The binder covered a patch of strands, loops and helix on a Nudix hydrolase domain-containing protein from Bacillales, a surface where aromatic and aliphatic side chains lay among polar groups.

Target sequence: MINTNYARSRDSAGFVLFDDQDRVLLVHQTYGEKKWHIPGGIQEDTESAWDTALRECKEEINIDIDPAKIILSGMYFLPHRNAYVFIFKALEWHGTPIPDGIEIDEVRFFDVNELPTPIENFVVERIRDAKEMISPSVFFKNHHLNDFKIIK

The starting design was a 67-residue minibinder that met this surface with two helices and the loop between them: DDDDDDESDDDVLERMERQFKGVMRAFDRQIDIYLRTSRSPGYPPRLAAMRRQMDSFREDFERMLRR

This is the structural model for those sequences.
């Protein structure tokens, strides 16, 4: 149950990680519609979006990423929240992801052409953007409420 | 106003400019927060690269969208 008024006007950040076989890492949420999602969360008052992404990656999947090895892949404006989502791509990372066991009960890598369900449309789009980006390009898109449709 | 769903070129440009300015403000806010809160030794070169990337994009955007 992620709703539109969860962190009104707060920005958020997420992290797209690919393995050596170009599979994307997704987390399985234990709440709401129990969806597959990109790791990430709401920006806290005293941190940048870069720090949010790094913190959430550590909290949700227990992975430390060298800050010098991340790049912004896209910024997505949510008109219904008046907020931005910053999606980062890890250029290099190490370790074995482990779910936090509270909000996240499973972490897996998926072929981008065989993404799991349930998953929201905007997540699929953000994954594709991260895979297709060519540095130094940064995607900018609006994600309206209709983009939150769940794919079964 | 039924044919307005195609939008004139001027309307499209105004919407793009508004979106671009919003993105730049959001990015500037993150830079300001980073400068105030981040003390990590590896971040100053990345901050400079981020600023150069967005400044270059802004310049290209303005040139491409002659008013």
């Amino acid at each position: 149950m992620i709703n539109t008024n969860y962190a009104r006007s707060r920005d958020s950040a997420g992290f797209v990680l690919f393995d050596d076989q170009d599979r994307v890492l997704l987390v399985h949420q234990t709440y709401g519609e129990k969806k597959w999602h990109i790791p990430g969360g709401i920006q806290e008052d005293t941190e940048s979006a870069w720090d949010t992404a790094l913190r959430e990656c550590k909290e949700e999947i227990n992975i430390d990423i060298d800050p010098a090895k991340i790049i912004l892949s896209g910024m997505y404006f949510l008109p219904h929240r008046n907020a931005y989502v910053f999606i980062f791509k890890a250029l290099e990372w190490h370790g074995t992801p482990i779910p936090d066991g509270i909000e996240i009960d499973e972490v897996r890598f998926f072929d981008v052409n065989e993404l799991p369900t349930p998953i929201e449309n905007f997540v699929v789009e953000r994954i594709r953007d991260a895979k297709e980006m060519i540095s130094p390009s940064v995607f900018f898109k609006n994600h309206h409420l209709n983009d939150f449709k769940i794919i079964k | 106003d039924d044919d307005d769903d195609d939008e004139s070129d001027d309307d499209v440009l105004e919407r793009m400019e508004r979106q671009f300015k919003g993105v730049m403000r959001a990015f500037d806010r993150q830079i300001d927060i980073y400068l105030r809160t981040s003390r990590s030794p590896g971040y100053p070169p990345r901050l400079a690269a981020m600023r150069r990337q967005m400044d270059s994009f802004r310049e290209d955007f303005e040139r491409m969208l002659r008013r």

All structures and effects on binding described here came from computation, and none was measured in a laboratory. Each design was made from the best one so far, called the parent, and compared with it.

## Design 1: position 53

Substituting Q to R at position 53, in the second helix, was predicted to diminish binding sharply. The glutamine had hydrogen-bonded to the backbone of target P136 and rested against P136 and V138. The longer, charged arginine may not have fitted there, although the complex was too uncertain to show this.

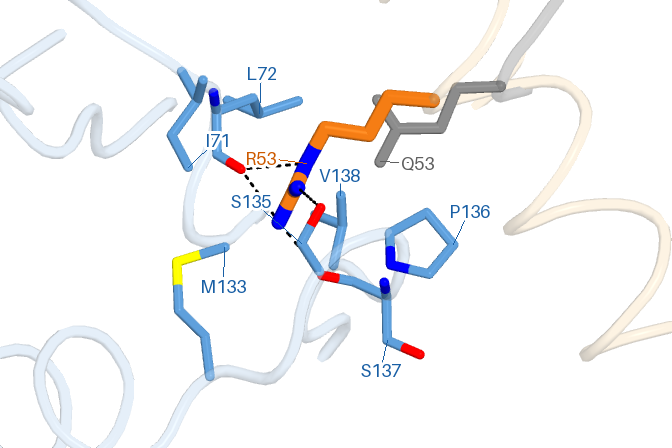
Q to R at position 53, with the old side chain gray, the new one orange, and target residues including L72, P136 and V138 blue. The close-ups each come from a single predicted structure, whose polar contacts are dashed; the text follows the consensus of the predictions, so the two can differ.

## Design 2: positions 19, 26, 34 and 46

The first helix received Q to R at position 19, A to L at 26 and Y to F at 34, and the loop R to H at 46. The modelled interface deteriorated. The original residues had touched target F140, Y84, S48 and W50, respectively, but their replacements could not be placed reliably or blamed individually.

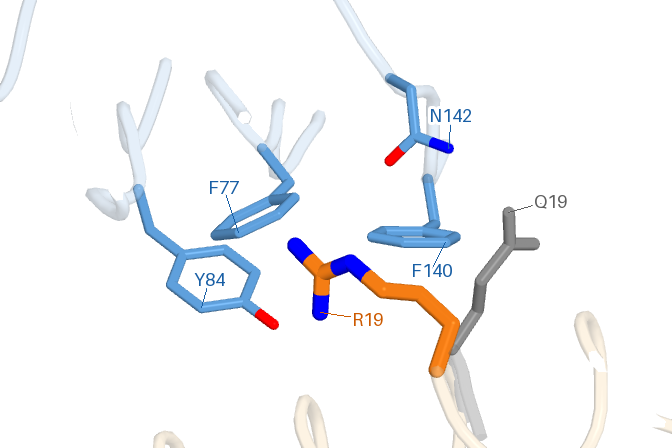
Q to R at position 19, overlaid on the parent's pose near target F140 and N142.

## Design 3: position 43

Y to F at position 43, in the loop, was predicted to be damaging. Only a hydroxyl was removed, from a residue with no steady hold on the target, and the new binding mode was uncertain. The contacts did not explain the loss.

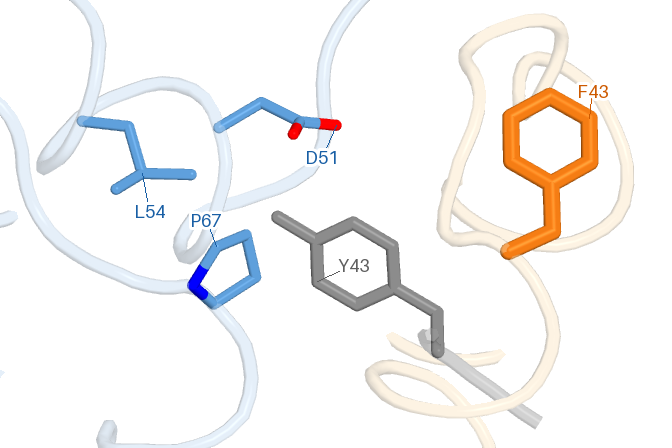
Y to F at position 43, with target D51, L54 and P67.

## Design 4: positions 19, 26, 34 and 46

With Q to L at position 19, A to M at 26, Y to G at 34 and R to K at 46, the modelled interface deteriorated greatly. No dependable arrangement emerged. Glycine removed the ring that had met target S48 and may have loosened the first helix, though its effect was not isolated.

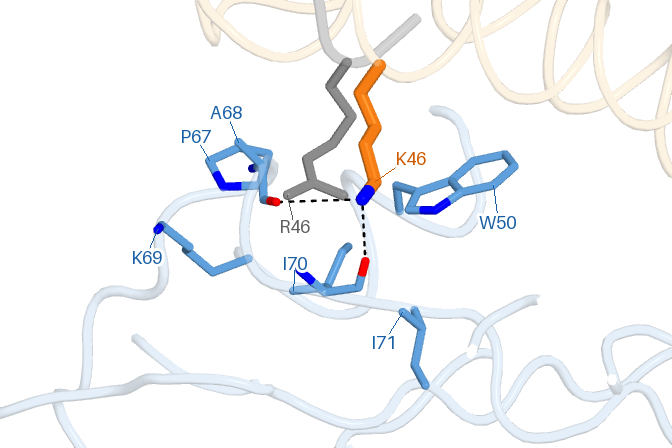
R to K at position 46, with target W50, P67 and A68.

## Design 5: positions 19, 23, 30 and 46

Combining Q to E at position 19, V to F at 23, Q to F at 30 and R to L at 46 was predicted to be very damaging. In the first helix, Q30 had hydrogen-bonded to target Q43 and the A49 backbone, while the loop's R46 had bonded to the backbone of target A68. Hydrophobic side chains cannot make such bonds, but without a trustworthy structure the cause stayed open.

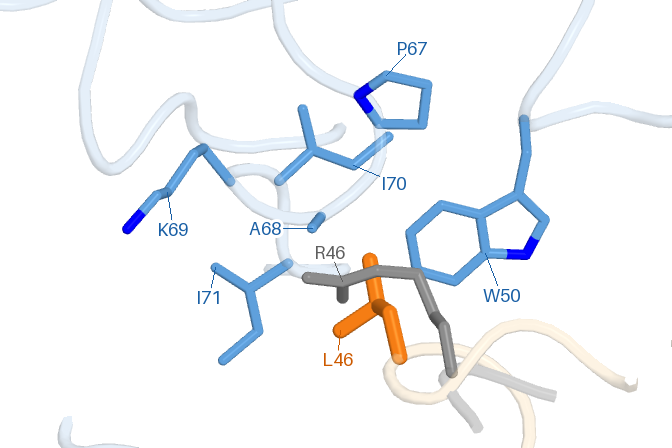
R to L at position 46, overlaid on the parent's pose near target W50 and A68.

## Design 6: position 19

On its own, Q to E at position 19 was predicted to be tolerated, with binding essentially unchanged. The glutamate gave up packing against target F140 and gained a hydrogen bond to N142, apparently an even trade. The starting design remained the parent.

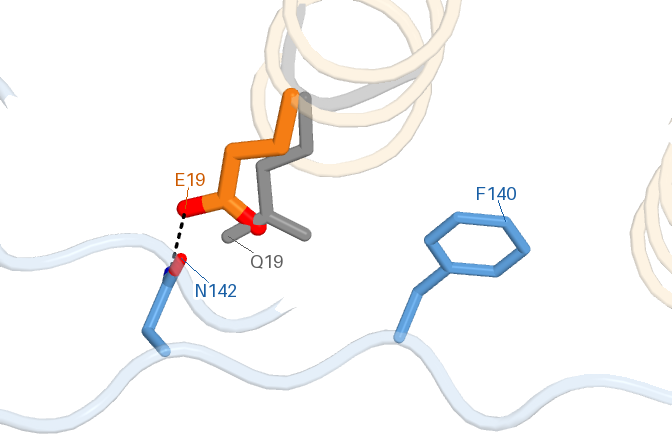
Q to E at position 19, with target F140 and N142.

## Design 7: position 29

Predicted binding diminished with R to H at position 29, in the first helix. The arginine had only grazed target D11 and Y84, and the histidine's placement was unclear. A shorter, mostly neutral side chain may have lost some attraction to the target's aspartate.

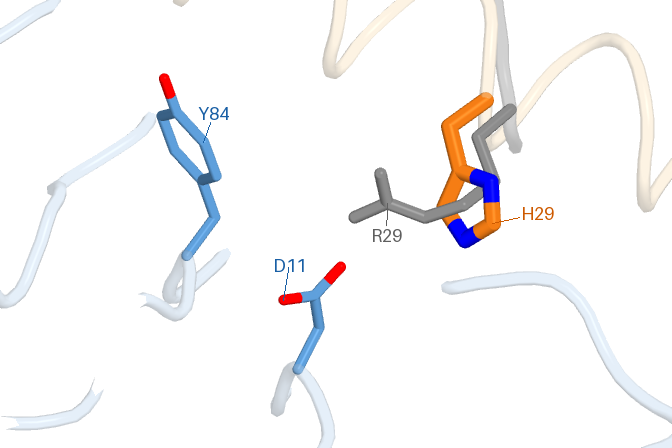
R to H at position 29, with target D11 and Y84.

## Design 8: positions 19, 29, 30 and 53

This design carried Q to K at position 19, R to L at 29, Q to R at 30 and Q to V at 53, and was predicted to diminish binding severely. It replaced both glutamines that had bonded to the target's backbone, a plausible cause, although no credible complex was available to check.

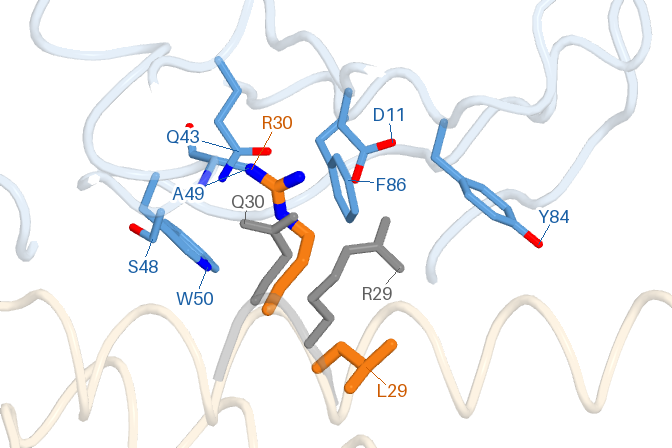
Q to R at position 30 and R to L at 29, overlaid on the parent's pose near target D11, Q43 and Y84.

## Design 9: positions 19, 30, 37 and 43

Q to E at position 19, Q to F at 30, T to K at 37 and Y to K at 43 were together predicted to be highly damaging. The binder's placement became uncertain. Its T37 and Y43 had made little contact, and E19 had been tolerated alone, so suspicion fell mainly on the loss of Q30's hydrogen bonds.

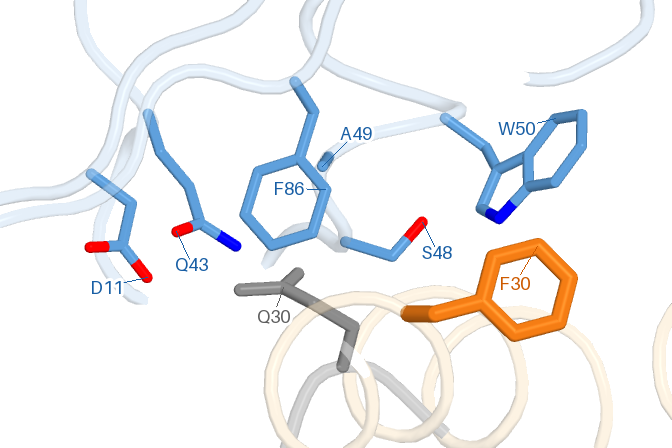
Q to F at position 30, overlaid on the parent's pose near target Q43, A49 and F86.

## Design 10: position 30

After the single substitution Q to S at position 30, the modelled interface deteriorated badly. No reliable geometry resulted, but serine was probably too short to bridge target Q43 and A49 or to reach F86. Polarity alone seemed insufficient.

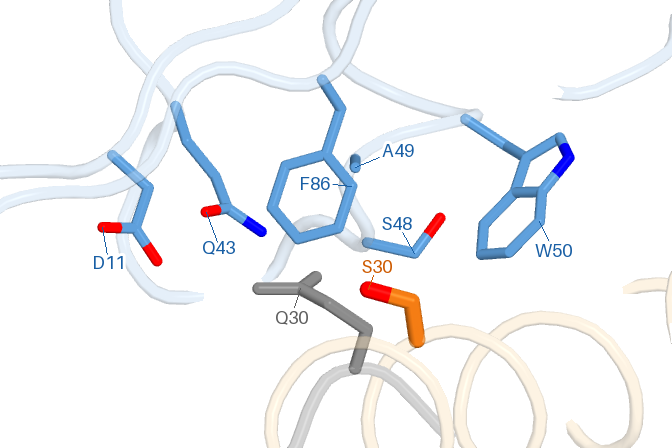
Q to S at position 30, with target Q43, A49 and F86.

## Design 11: position 57

F to M at position 57, in the second helix, was predicted to boost binding greatly. The phenylalanine had made no lasting contact, whereas methionine settled against target V138 and F140, perhaps because a flexible chain could fit where a rigid ring could not.

Elsewhere, binder F20 met target F140, binder Q53 met target L72, and binder D60 hydrogen-bonded to target S137, while binder Y34 eased away from target S48. This design became the parent.

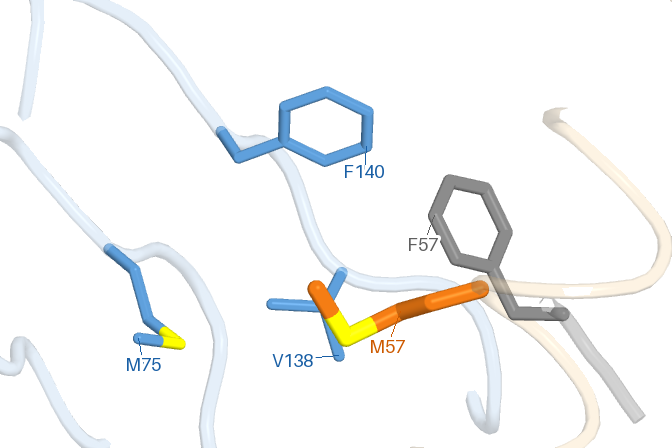
F to M at position 57, with target M75, V138 and F140.

## Design 12: positions 26 and 30

Pairing A to L at position 26 with Q to F at 30 was predicted to be severely damaging. The parent's Q30 had hydrogen-bonded to target D11, Q43 and A49, and its small A26 had lain against target Y84. Lost bonds, crowding or both may have mattered, but the model offered no dependable pose.

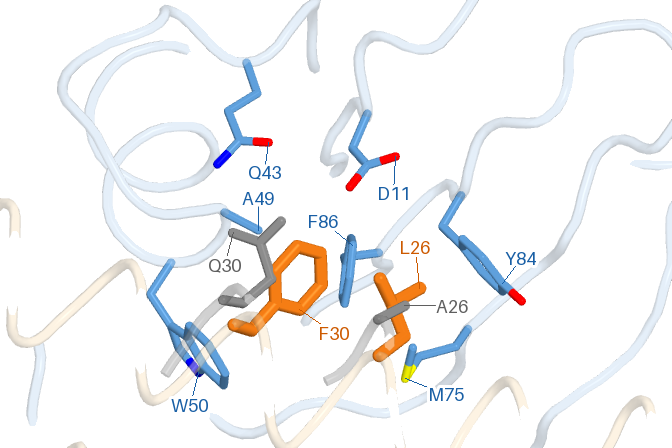
Q to F at position 30 and A to L at 26, overlaid on the parent's pose near target Q43, Y84 and F86.

## Design 13: positions 23 and 34

With V to F at position 23 and Y to T at 34, both in the first helix, the modelled interface improved. Valine had packed against target M75 and F140; the larger ring kept these and extended its packing to Y76, F77, Y84 and K141. Binder M57 also reached target M75, although hydrogen bonds to target D11 and S137 disappeared.

Position 34 only brushed the target before and after, so filling the aromatic patch was the likelier source of the gain. Both substitutions passed into the new parent.

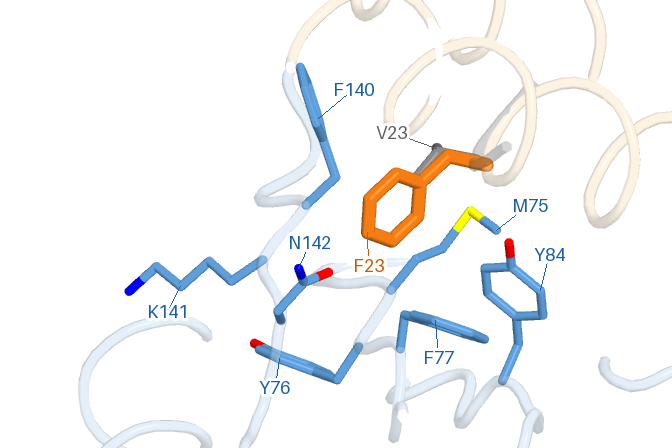
V to F at position 23, with target M75, F77, Y84 and F140.

## Design 14: positions 1 and 30

D to S at position 1, the binder's N-terminus, together with Q to F at 30 was predicted to diminish binding markedly. The ring lay against target A49, W50, F86 and F88, but the glutamine's hydrogen bonds vanished. The binder shifted, gaining some contacts while losing others, including the bond from its Q53 to the backbone of target L72. Since position 1 made no steady contact, the result suggested that hydrophobic packing could not replace the polar anchor at 30.

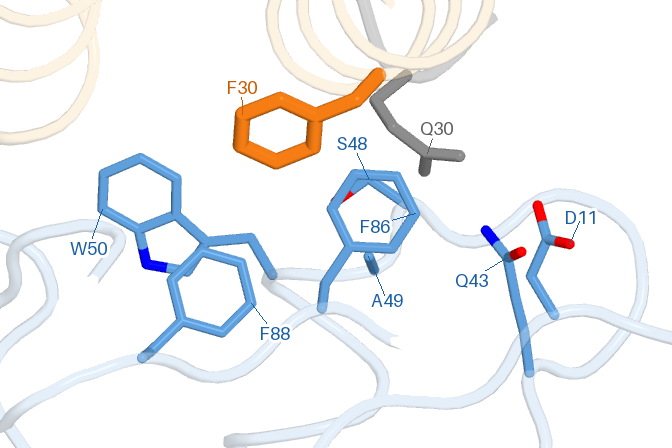
Q to F at position 30, with target Q43, W50, F86 and F88.

## Design 15: positions 26 and 53

Following A to M at position 26 and Q to F at 53, the modelled interface deteriorated steeply. Methionine added contacts with target M75 and F86. Phenylalanine stayed against target P136 and V138 but forfeited the glutamine's bonds to the L72 and P136 backbone. Leaving those groups unpartnered may have outweighed the extra packing, though bulk at 26 could also have hurt.

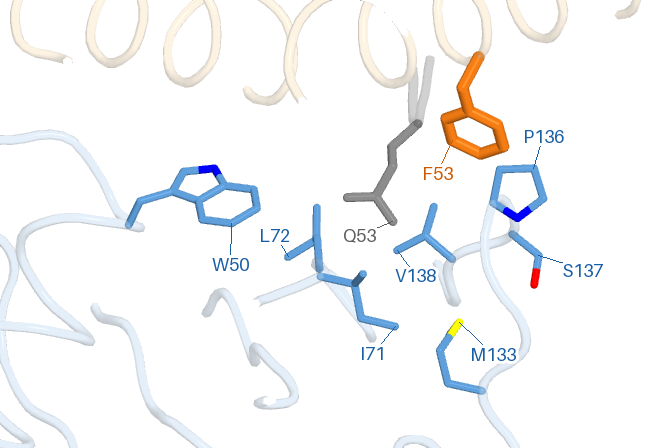
Q to F at position 53, with target L72, P136, S137 and V138.

## Design 16: positions 20, 23, 56 and 57

The set F to L at position 20, F to L at 23, S to A at 56 and M to I at 57 was predicted to be very damaging. Binder L20 lost target F140, binder L23 no longer reached target Y76, F77 or K141, and binder I57 lost target M75. The alanine still touched target P136. Hydrophobic character alone was apparently not enough without the reach and shape to cover this patch.

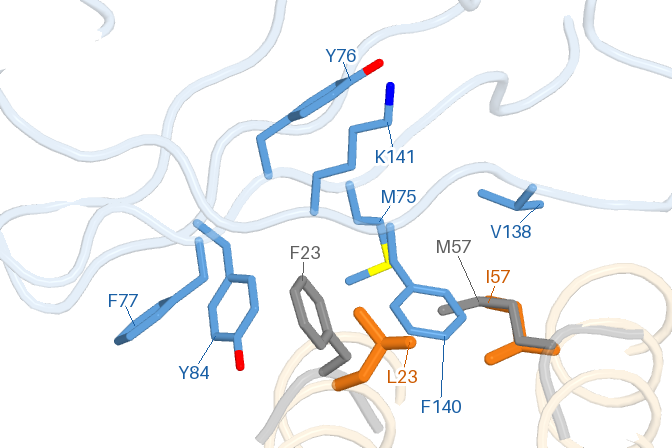
F to L at position 23 and M to I at 57, with target M75, F77, V138 and F140.

## Design 17: positions 1, 2, 25 and 37

The set D to S at position 1, D to E at 2, R to E at 25 and T to K at 37 was predicted to be advantageous. The first three positions had no steady target contact before or after. In the first helix, K37 skimmed target T46, as threonine had, and also D51, whose charge it may have complemented.

In the loop, Y43 gained a hydrogen bond to target D51, and P44 came against target P67. The benefit may therefore have been indirect, and no single substitution could be credited. All four were carried forward.

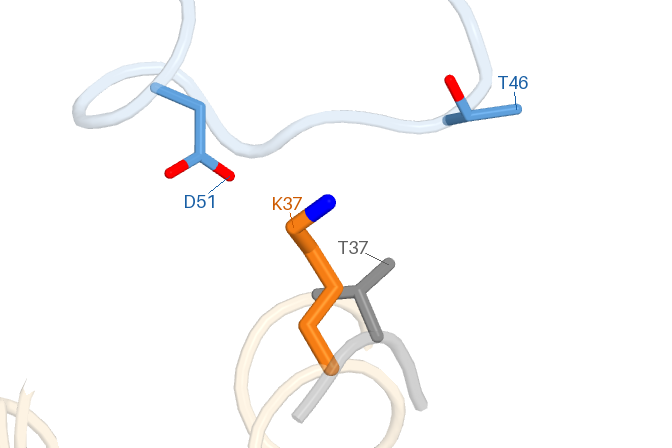
T to K at position 37, with target T46 and D51.

## Design 18: position 46

R to L at position 46, in the loop, was predicted to diminish binding. Arginine had lain against target W50 and formed a salt bridge with D51, whereas leucine only skimmed W50 and P67. Binder P44 also lost its contact with target P67. The site seemed to suit a long side chain with a positive tip, and the parent was retained.

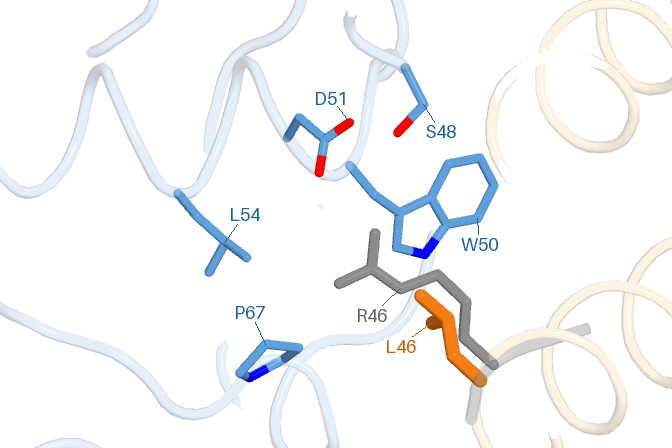
R to L at position 46, with target W50, D51 and P67.

## What the predictions favored

Design 17 was the best overall, with a confidently modelled interface and predicted binding far better than at the start. It had acquired S1, E2, F23, E25, T34, K37 and M57.

Final sequence: SEDDDDESDDDVLERMERQFKGFMEAFDRQIDITLRKSRSPGYPPRLAAMRRQMDSMREDFERMLRR

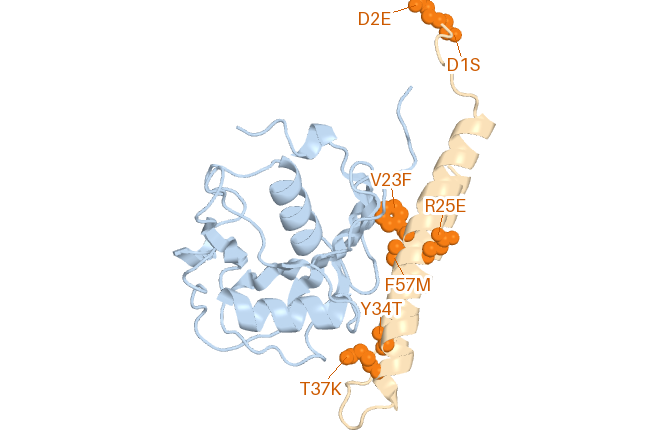
The whole final complex, with the target pale blue, the binder pale orange and side chains that differ from the start as orange spheres.

The predictions favored a binder that covered the hydrophobic patch around target M75, F77 and F140 with an aromatic ring at position 23 and a flexible methionine at 57, supported by its own F20, F27, F61 and M64. They also favored two glutamine anchors: position 30, bonding to target Q43 and the A49 backbone, and position 53, bonding to the backbone of target L72 and P136. Arginine suited positions 29 and 46, opposite target D11 and D51, and tyrosine suited position 43.

The clearest thing to avoid was replacing either glutamine, since every design that did so was predicted to bind far worse. The models also disfavored removing those arginines, or jointly exchanging the rings at 20 and 23 and the methionine at 57 for branched aliphatic side chains. Larger residues at position 26 appeared only in unsuccessful combinations, which left alanine the cautious choice there.